# Fitting a minibinder to a helical face of a Cache domain protein

How can a small protein cover a greasy patch while accommodating the charged and amide side chains around it? This is the problem posed by a mostly helical site on the target, a Cache domain-containing protein from Gammaproteobacteria. All structures and outcomes here are model predictions, untested by experiment.

Target sequence: MLRYLLIALIFVSPLSFAELSQDELQQVLEPRIEGLKFLTKNGMLLDAIRTQNREGRSLDEIKKIDEEWKAGKSPLIKELQENKAGSFLKNIIIQQADVYNEAFLTDIQGANVAAYPPTSDYWQGDEEKFTAAFNGGEGKIFIGKVEMDESTKTNAVQISVPMEYNDETIGVLVIGVKVSVLEAEKLKGQ

Starting binder: MTKKELIEKVTEKTKELKKNHGEQDEDVAEYVLVDYLLTTLPYKQLKKARKLVKEVLEEMKNE

Folding the sequences together gives this model.
Amino acid sequence: MLRYLLIALIFVSPLSFAELSQDELQQVLEPRIEGLKFLTKNGMLLDAIRTQNREGRSLDEIKKIDEEWKAGKSPLIKELQENKAGSFLKNIIIQQADVYNEAFLTDIQGANVAAYPPTSDYWQGDEEKFTAAFNGGEGKIFIGKVEMDESTKTNAVQISVPMEYNDETIGVLVIGVKVSVLEAEKLKGQ
Amino acid sequence: MTKKELIEKVTEKTKELKKNHGEQDEDVAEYVLVDYLLTTLPYKQLKKARKLVKEVLEEMKNE
């Protein structure tokens, strides 16, 4: 005696997730970019960059660190999360984990000064997230494309903000914002 | 939303952050609260948002 309820499985396909256009990203991100500009004037972050810039490291030295970093063998992987700038970025990320997935700070050559969590590379100097924001030393806010973060399977966009001291671009701050938050913010703004 | 209501929301958020994360670097707290005002609450002027957040943070130091 078998009584089975035939549950009609209505396959409701989720509505196609409309990818935010670059224009929509700029509009939604405008208030957050204003907050990020305030953050880039933080004296401790600027001092961390200036200290690393004064070391005068060669590109060859930076690339050696980059190889050790990519291999997971550099002591800087832990150190750059735990220094003053790294702790600052970590605290922003963990307090707003629904919003941000990562942040890192580079010097004038695109080498990491701080990163939470660790980036795949130590040297960002050939990456658009650095080069577009450094903008030949003139500084420019750069909004990346929506990309999937493979470790979390979430879509995010990187925002690169020039770090400026005495009207010169001395480094770049990069922060990843989760797309789901931006979509919610877009709906509120409508 | 009135300014009084915004101050109450920022104060409540600050208490939540302290409860969940403990004592924080003041500049971290300021950024998080400014971001909350600019992105989540209807308060879109950066200079005024910073001033409001600084006032709330100062008042809470004296408690």

The binder has three helices, and the second supplies most of the interface. Each round starts from the best design so far. Replacements are always in the binder, and target residues are labelled as such.

## The rim of the interface

Round 1 combines D to E at position 25 with T to S at position 39. D25, in a loop, grazes target F88, while T39 on helix 2 rests against target P31 and R32. If both are introduced, the target is predicted to find the binder a far looser partner, so neither is kept. No reliable pose emerges. Threonine's lost methyl may matter, but the two effects cannot be separated.

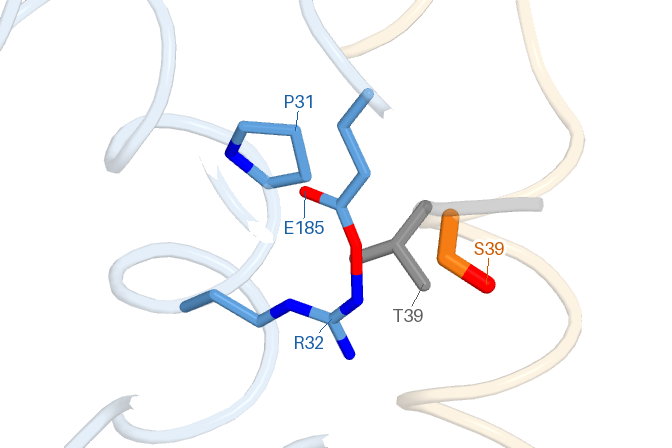
T to S at position 39, with the old side chain gray, the new one orange and target P31, R32 and E185 blue. Dashes in these pictures mark polar contacts in a single prediction; the text counts only contacts that most of the models share.

Round 2 makes H to F at position 21 and T to V at position 40. H21 on helix 1 leans on target Q95, and T40 on helix 2 just reaches target K188. When these are applied, binding should weaken sharply, and the starting design stays. The binder cannot be placed confidently, leaving the cause open.

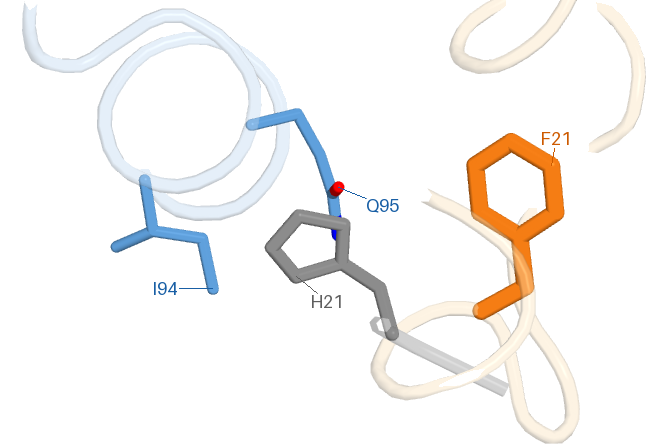
H to F at position 21, beside target I94 and Q95.

## Helix 2 and its flanks

Round 3 pairs H to K at position 21, next to target Q95, with Y to F at position 31. Y31 on helix 2 nestles among target G35, L36, F38, L39 and I92 and hydrogen-bonds to target Y100. Against the best design so far, the prediction is worse, and the pair is dropped. F31 retains most of the packing but lacks the hydroxyl for that bond, while K21 finds no lasting partner. Either loss could contribute.

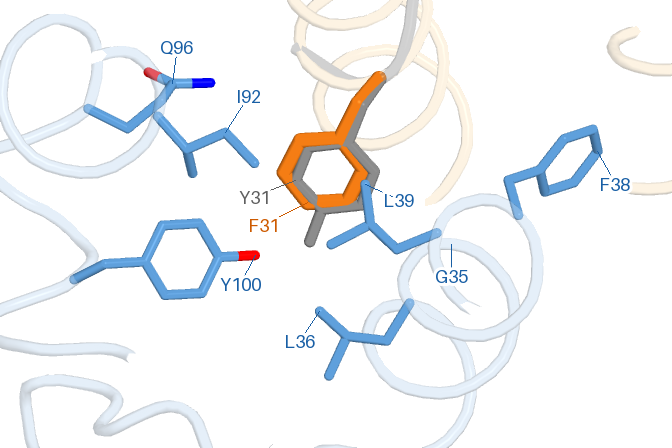
Y to F at position 31, among target G35, L36, L39, I92 and Y100.

Round 4 brings L to V at position 38 and R to K at position 50. L38 on helix 2 covers target P31 and E34, and R50 on helix 3 lies against target F38. As a result of these replacements, predicted affinity is lost, and both are discarded. K50 still meets target F38, but V38 only brushes target P31, suggesting that valine is too short.

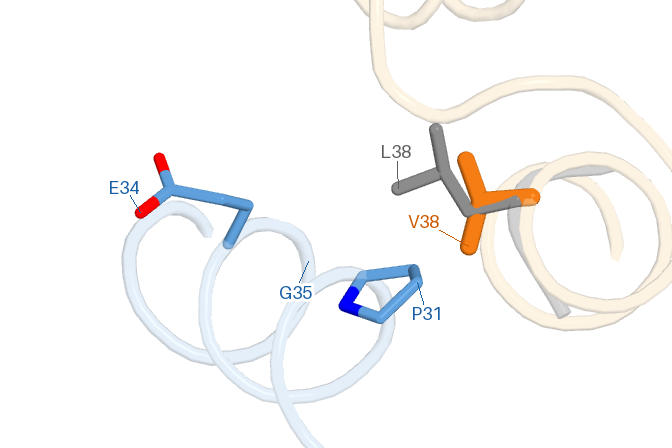
L to V at position 38, near target P31, E34 and G35.

Round 5 tries Q to I at position 24 and V to I at position 32. The loop residue Q24 hydrogen-bonds to target Q95, and V32 on helix 2 touches target Q96. The variant shows improved binding in the model and becomes the best design so far. I24 hardly reaches target Q95, but I32 spans both glutamines, and binder V28 gains contact with target I92. Broader packing plausibly outweighs the hydrogen bonds lost by binder Q24 and D35, though neither replacement can claim the credit alone.

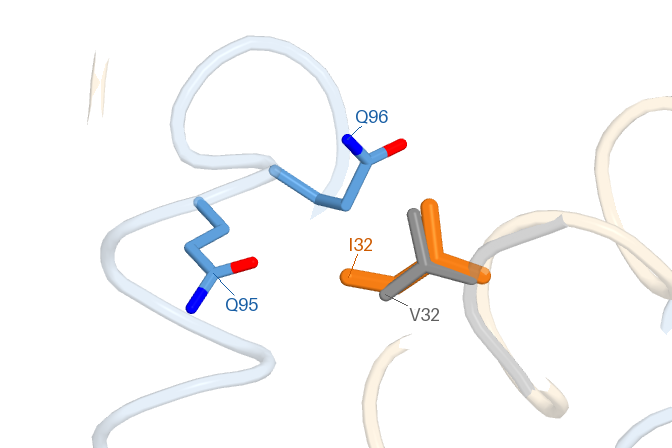
V to I at position 32, beside target Q95 and Q96.

Round 6 makes T to Y at position 39, where threonine meets target P31 and R32. Predicted engagement of the target wanes steeply, so threonine stays. There is no trustworthy pose to inspect, but the ring may be too bulky here.

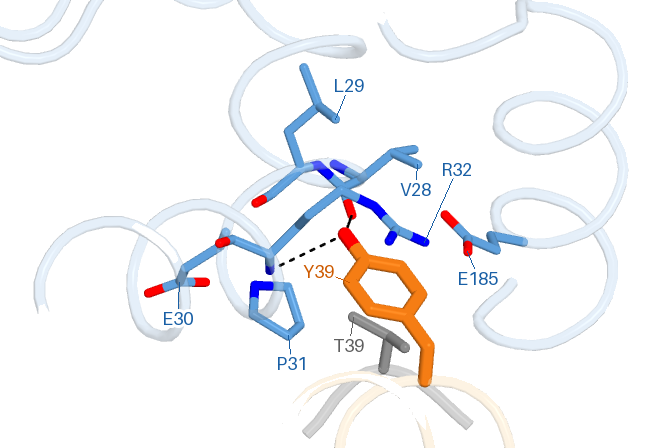
T to Y at position 39, near target P31, R32 and E185.

Round 7 combines K to R at position 13 with V to A at position 28. K13 on helix 1 skims target Q96, while V28 on helix 2 fits against target F88, N91 and I92. If these are built in, the target should find a much looser partner, and they are set aside. R13 remains marginal, and A28 reaches only target F88. Lost hydrophobic packing is the likely cost.

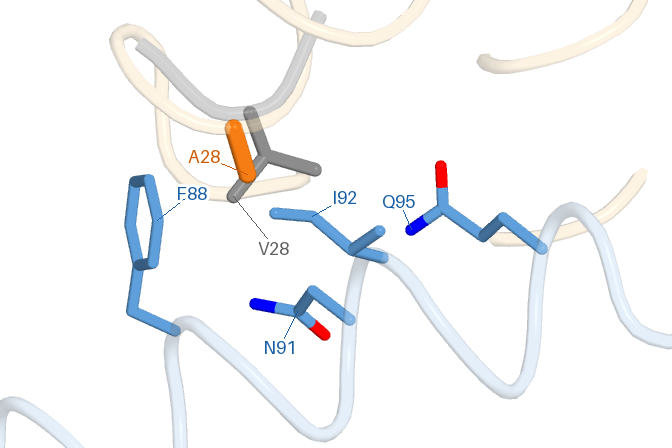
V to A at position 28, near target F88, N91, I92 and Q95.

## The outer helices and the loop after helix 2

Round 8 joins H to K at position 21 with Y to F at position 43. H21 touches target Q95, whereas the loop residue Y43 has no persistent contact. When both are applied, the hold on the target should weaken, so neither is retained. Neither new side chain settles on the target. K21 has now appeared in two poorer variants, which suggests that lysine replaces the ring badly.

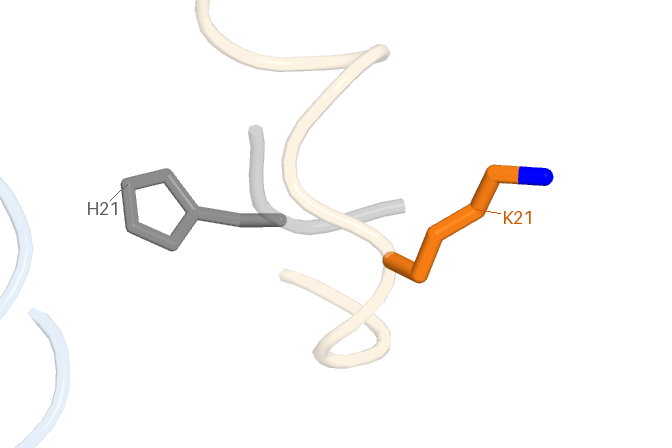
H to K at position 21, with the old binder overlaid on the new pose and no target residue near enough to draw.

Round 9 makes H to F at position 21, beside target Q95, and E to K at position 59, a helix 3 site without steady target contact. Compared with the best design so far, the prediction is better, and both are carried forward. F21 lies against target I94 as well as Q95, while K59 stays off the interface. The added nonpolar contact is a plausible cause, although the charge reversal may contribute. F21 also featured in round 2, so that setback may reflect V40 or the earlier background.

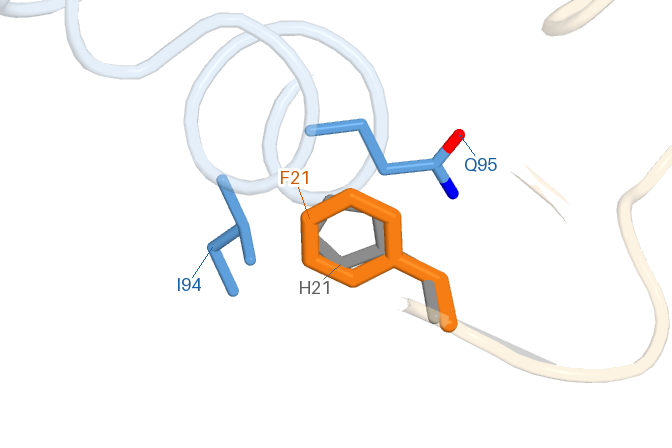
H to F at position 21, with target I94 and Q95.

## Around the target's proline and glutamines

Round 10 repeats T to Y at position 39 in the updated binder, where threonine still touches target P31 and R32. As a result, much predicted affinity is lost, and T39 remains. Y39 reaches target R32, E185 and Q190, but binder L38 loses its packing against target P31 and E34. The ring seems to gain contacts at its neighbour's expense.

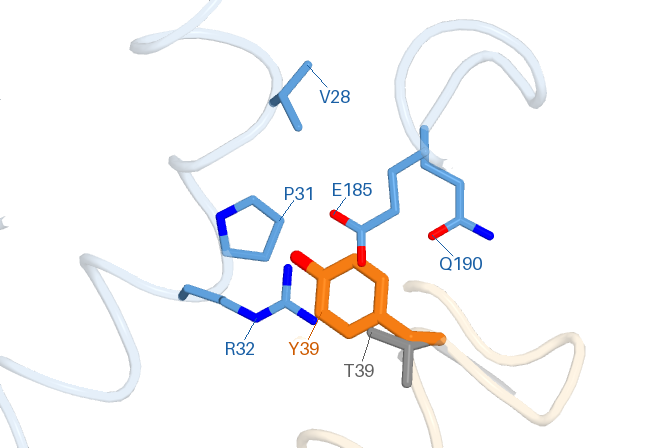
T to Y at position 39, with the old binder overlaid on the new pose, near target P31, R32, E185 and Q190.

Round 11 tries K to V at position 44, a loop site that brushes target P31. The variant shows essentially unchanged predicted binding and is not adopted. V44 has no regular contact, so the lysine's glancing touch probably adds little.

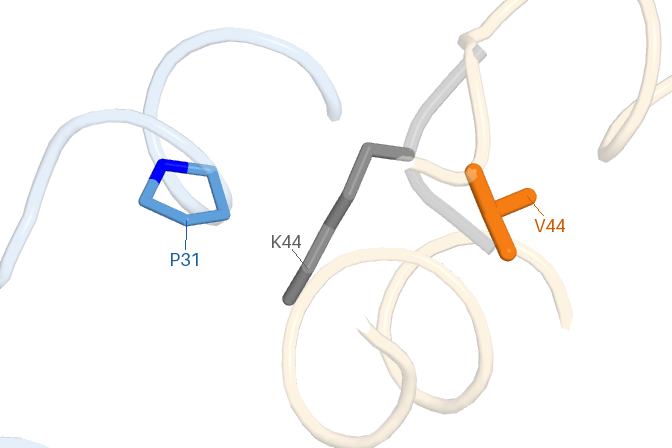
K to V at position 44, near target P31.

Round 12 makes I to T at position 32, where isoleucine spans target Q95 and Q96. Modelled engagement falls sharply, and isoleucine stays. T32 hydrogen-bonds to target Q95 and still touches Q96, but binder Y31 and V34 lose packing against target Y100 and F38, respectively. A new hydrogen bond, which must compete with water, apparently cannot repay the lost nonpolar bulk.

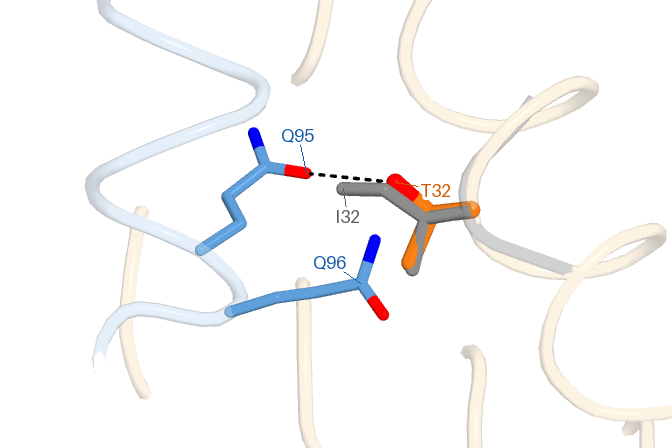
I to T at position 32, beside target Q95 and Q96.

Round 13 makes Y to V at position 43, where the loop tyrosine has no lasting target contact. If this is introduced, the target is expected to find a tighter partner, and the variant becomes the best design so far. V43 makes no steady contact either, so the contacts do not explain the gain.

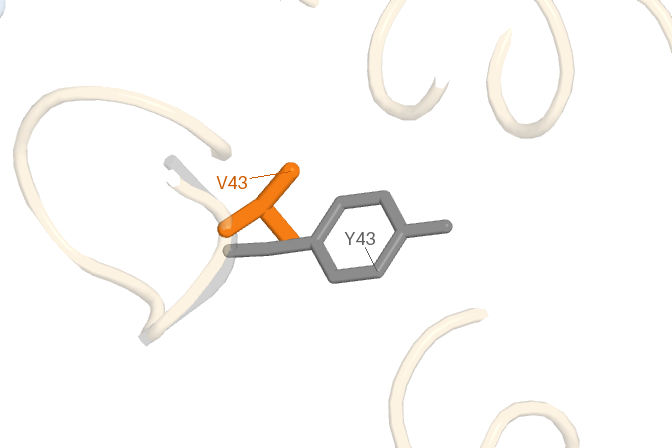
Y to V at position 43, with no target residue near enough to draw.

## The centre of the site

Round 14 pairs D to S at position 27 with Y to V at position 31. D27 on helix 2 hydrogen-bonds to target N42 and rests on target F88. Y31 sits among target G35, L36, L39 and I92 and bonds to target Y100. When both are applied, binding should weaken greatly, and they are dropped. S27 merely grazes target F88, while V31 touches target F38, L39 and I92. Losing both hydrogen bonds and the ring probably accounts for the decline.

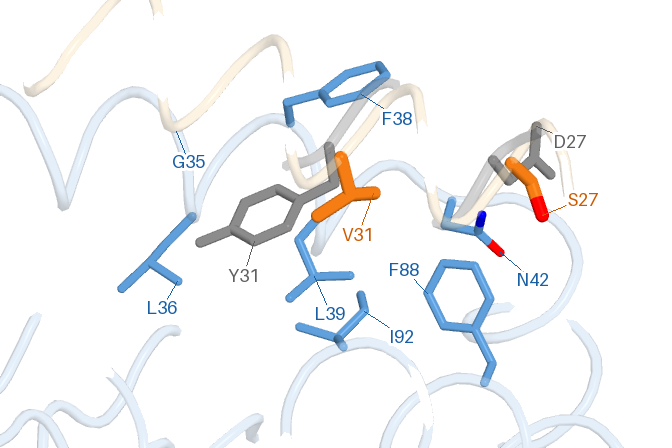
Y to V at position 31 and D to S at position 27, near target F38, L39, N42, F88 and I92.

Round 15 combines E to A at position 30 with L to F at position 38, both on helix 2. Binder E30 lies against target F38, and L38 against target P31 and E34. Relative to the best design so far, the prediction is far worse, so neither is kept. The new ring adds target G35 and F38, but A30 loses contact, and binder F21, T39 and L46 each lose packing. The ring may shift the binder, or the missing glutamate may matter.

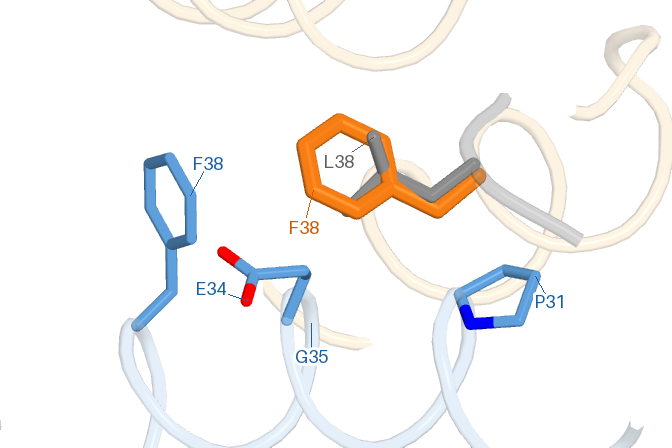
L to F at position 38, near target P31, E34, G35 and F38.

Round 16 makes Y to R at position 31, where tyrosine fills the hydrophobic patch and bonds to target Y100. As a result, predicted affinity drops steeply, and tyrosine stays. No dependable pose is found. Burying a charge among leucines and isoleucine is probably costly.

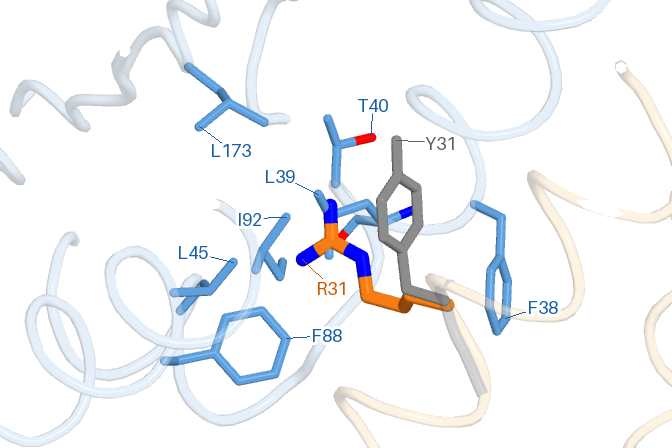
Y to R at position 31, overlaid on the earlier design's pose, near target F38, L39, F88 and I92.

## The whole interface

The best design overall comes from round 13: MTKKELIEKVTEKTKELKKNFGEIDEDVAEYILVDYLLTTLPVKQLKKARKLVKEVLEKMKNE

It carries F21, I24, I32, V43 and K59, has a confidently modelled interface, and is predicted to be far better than the start.

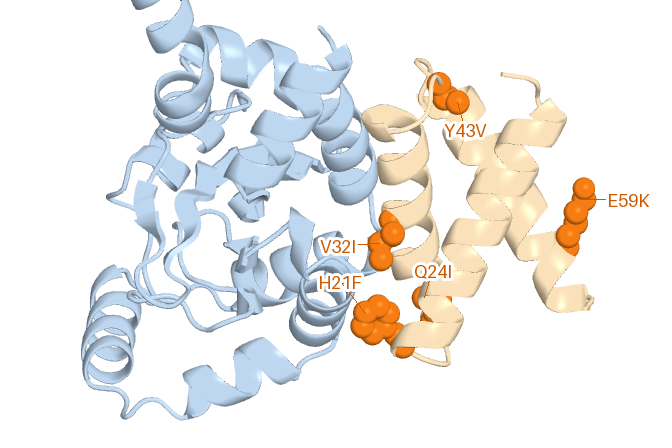
The final complex, with the target pale blue, the binder pale orange and side chains that differ from the start as orange spheres.

The predictions favor an interface carried by helix 2. At its centre, Y31 offers a ring to the hydrophobic patch and a hydroxyl to target Y100. Aliphatic side chains of matching size suit positions 28, 32 and 38 (valine, isoleucine and leucine), and compact T39 fits beside target P31 and R32. Binder D27 bonds to target N42, and D35, never varied, forms a salt bridge with target R32. At the edges, aromatic F21 covers target I94 and Q95, while binder E30, V34, L46 and R50 surround target F38.

The clearest things to avoid are arginine at position 31, threonine at 32 and tyrosine at 39, each tested alone. Paired replacements also argue, less firmly, against lysine at 21, smaller side chains at 28, 31 or 39, and either valine or phenylalanine at 38.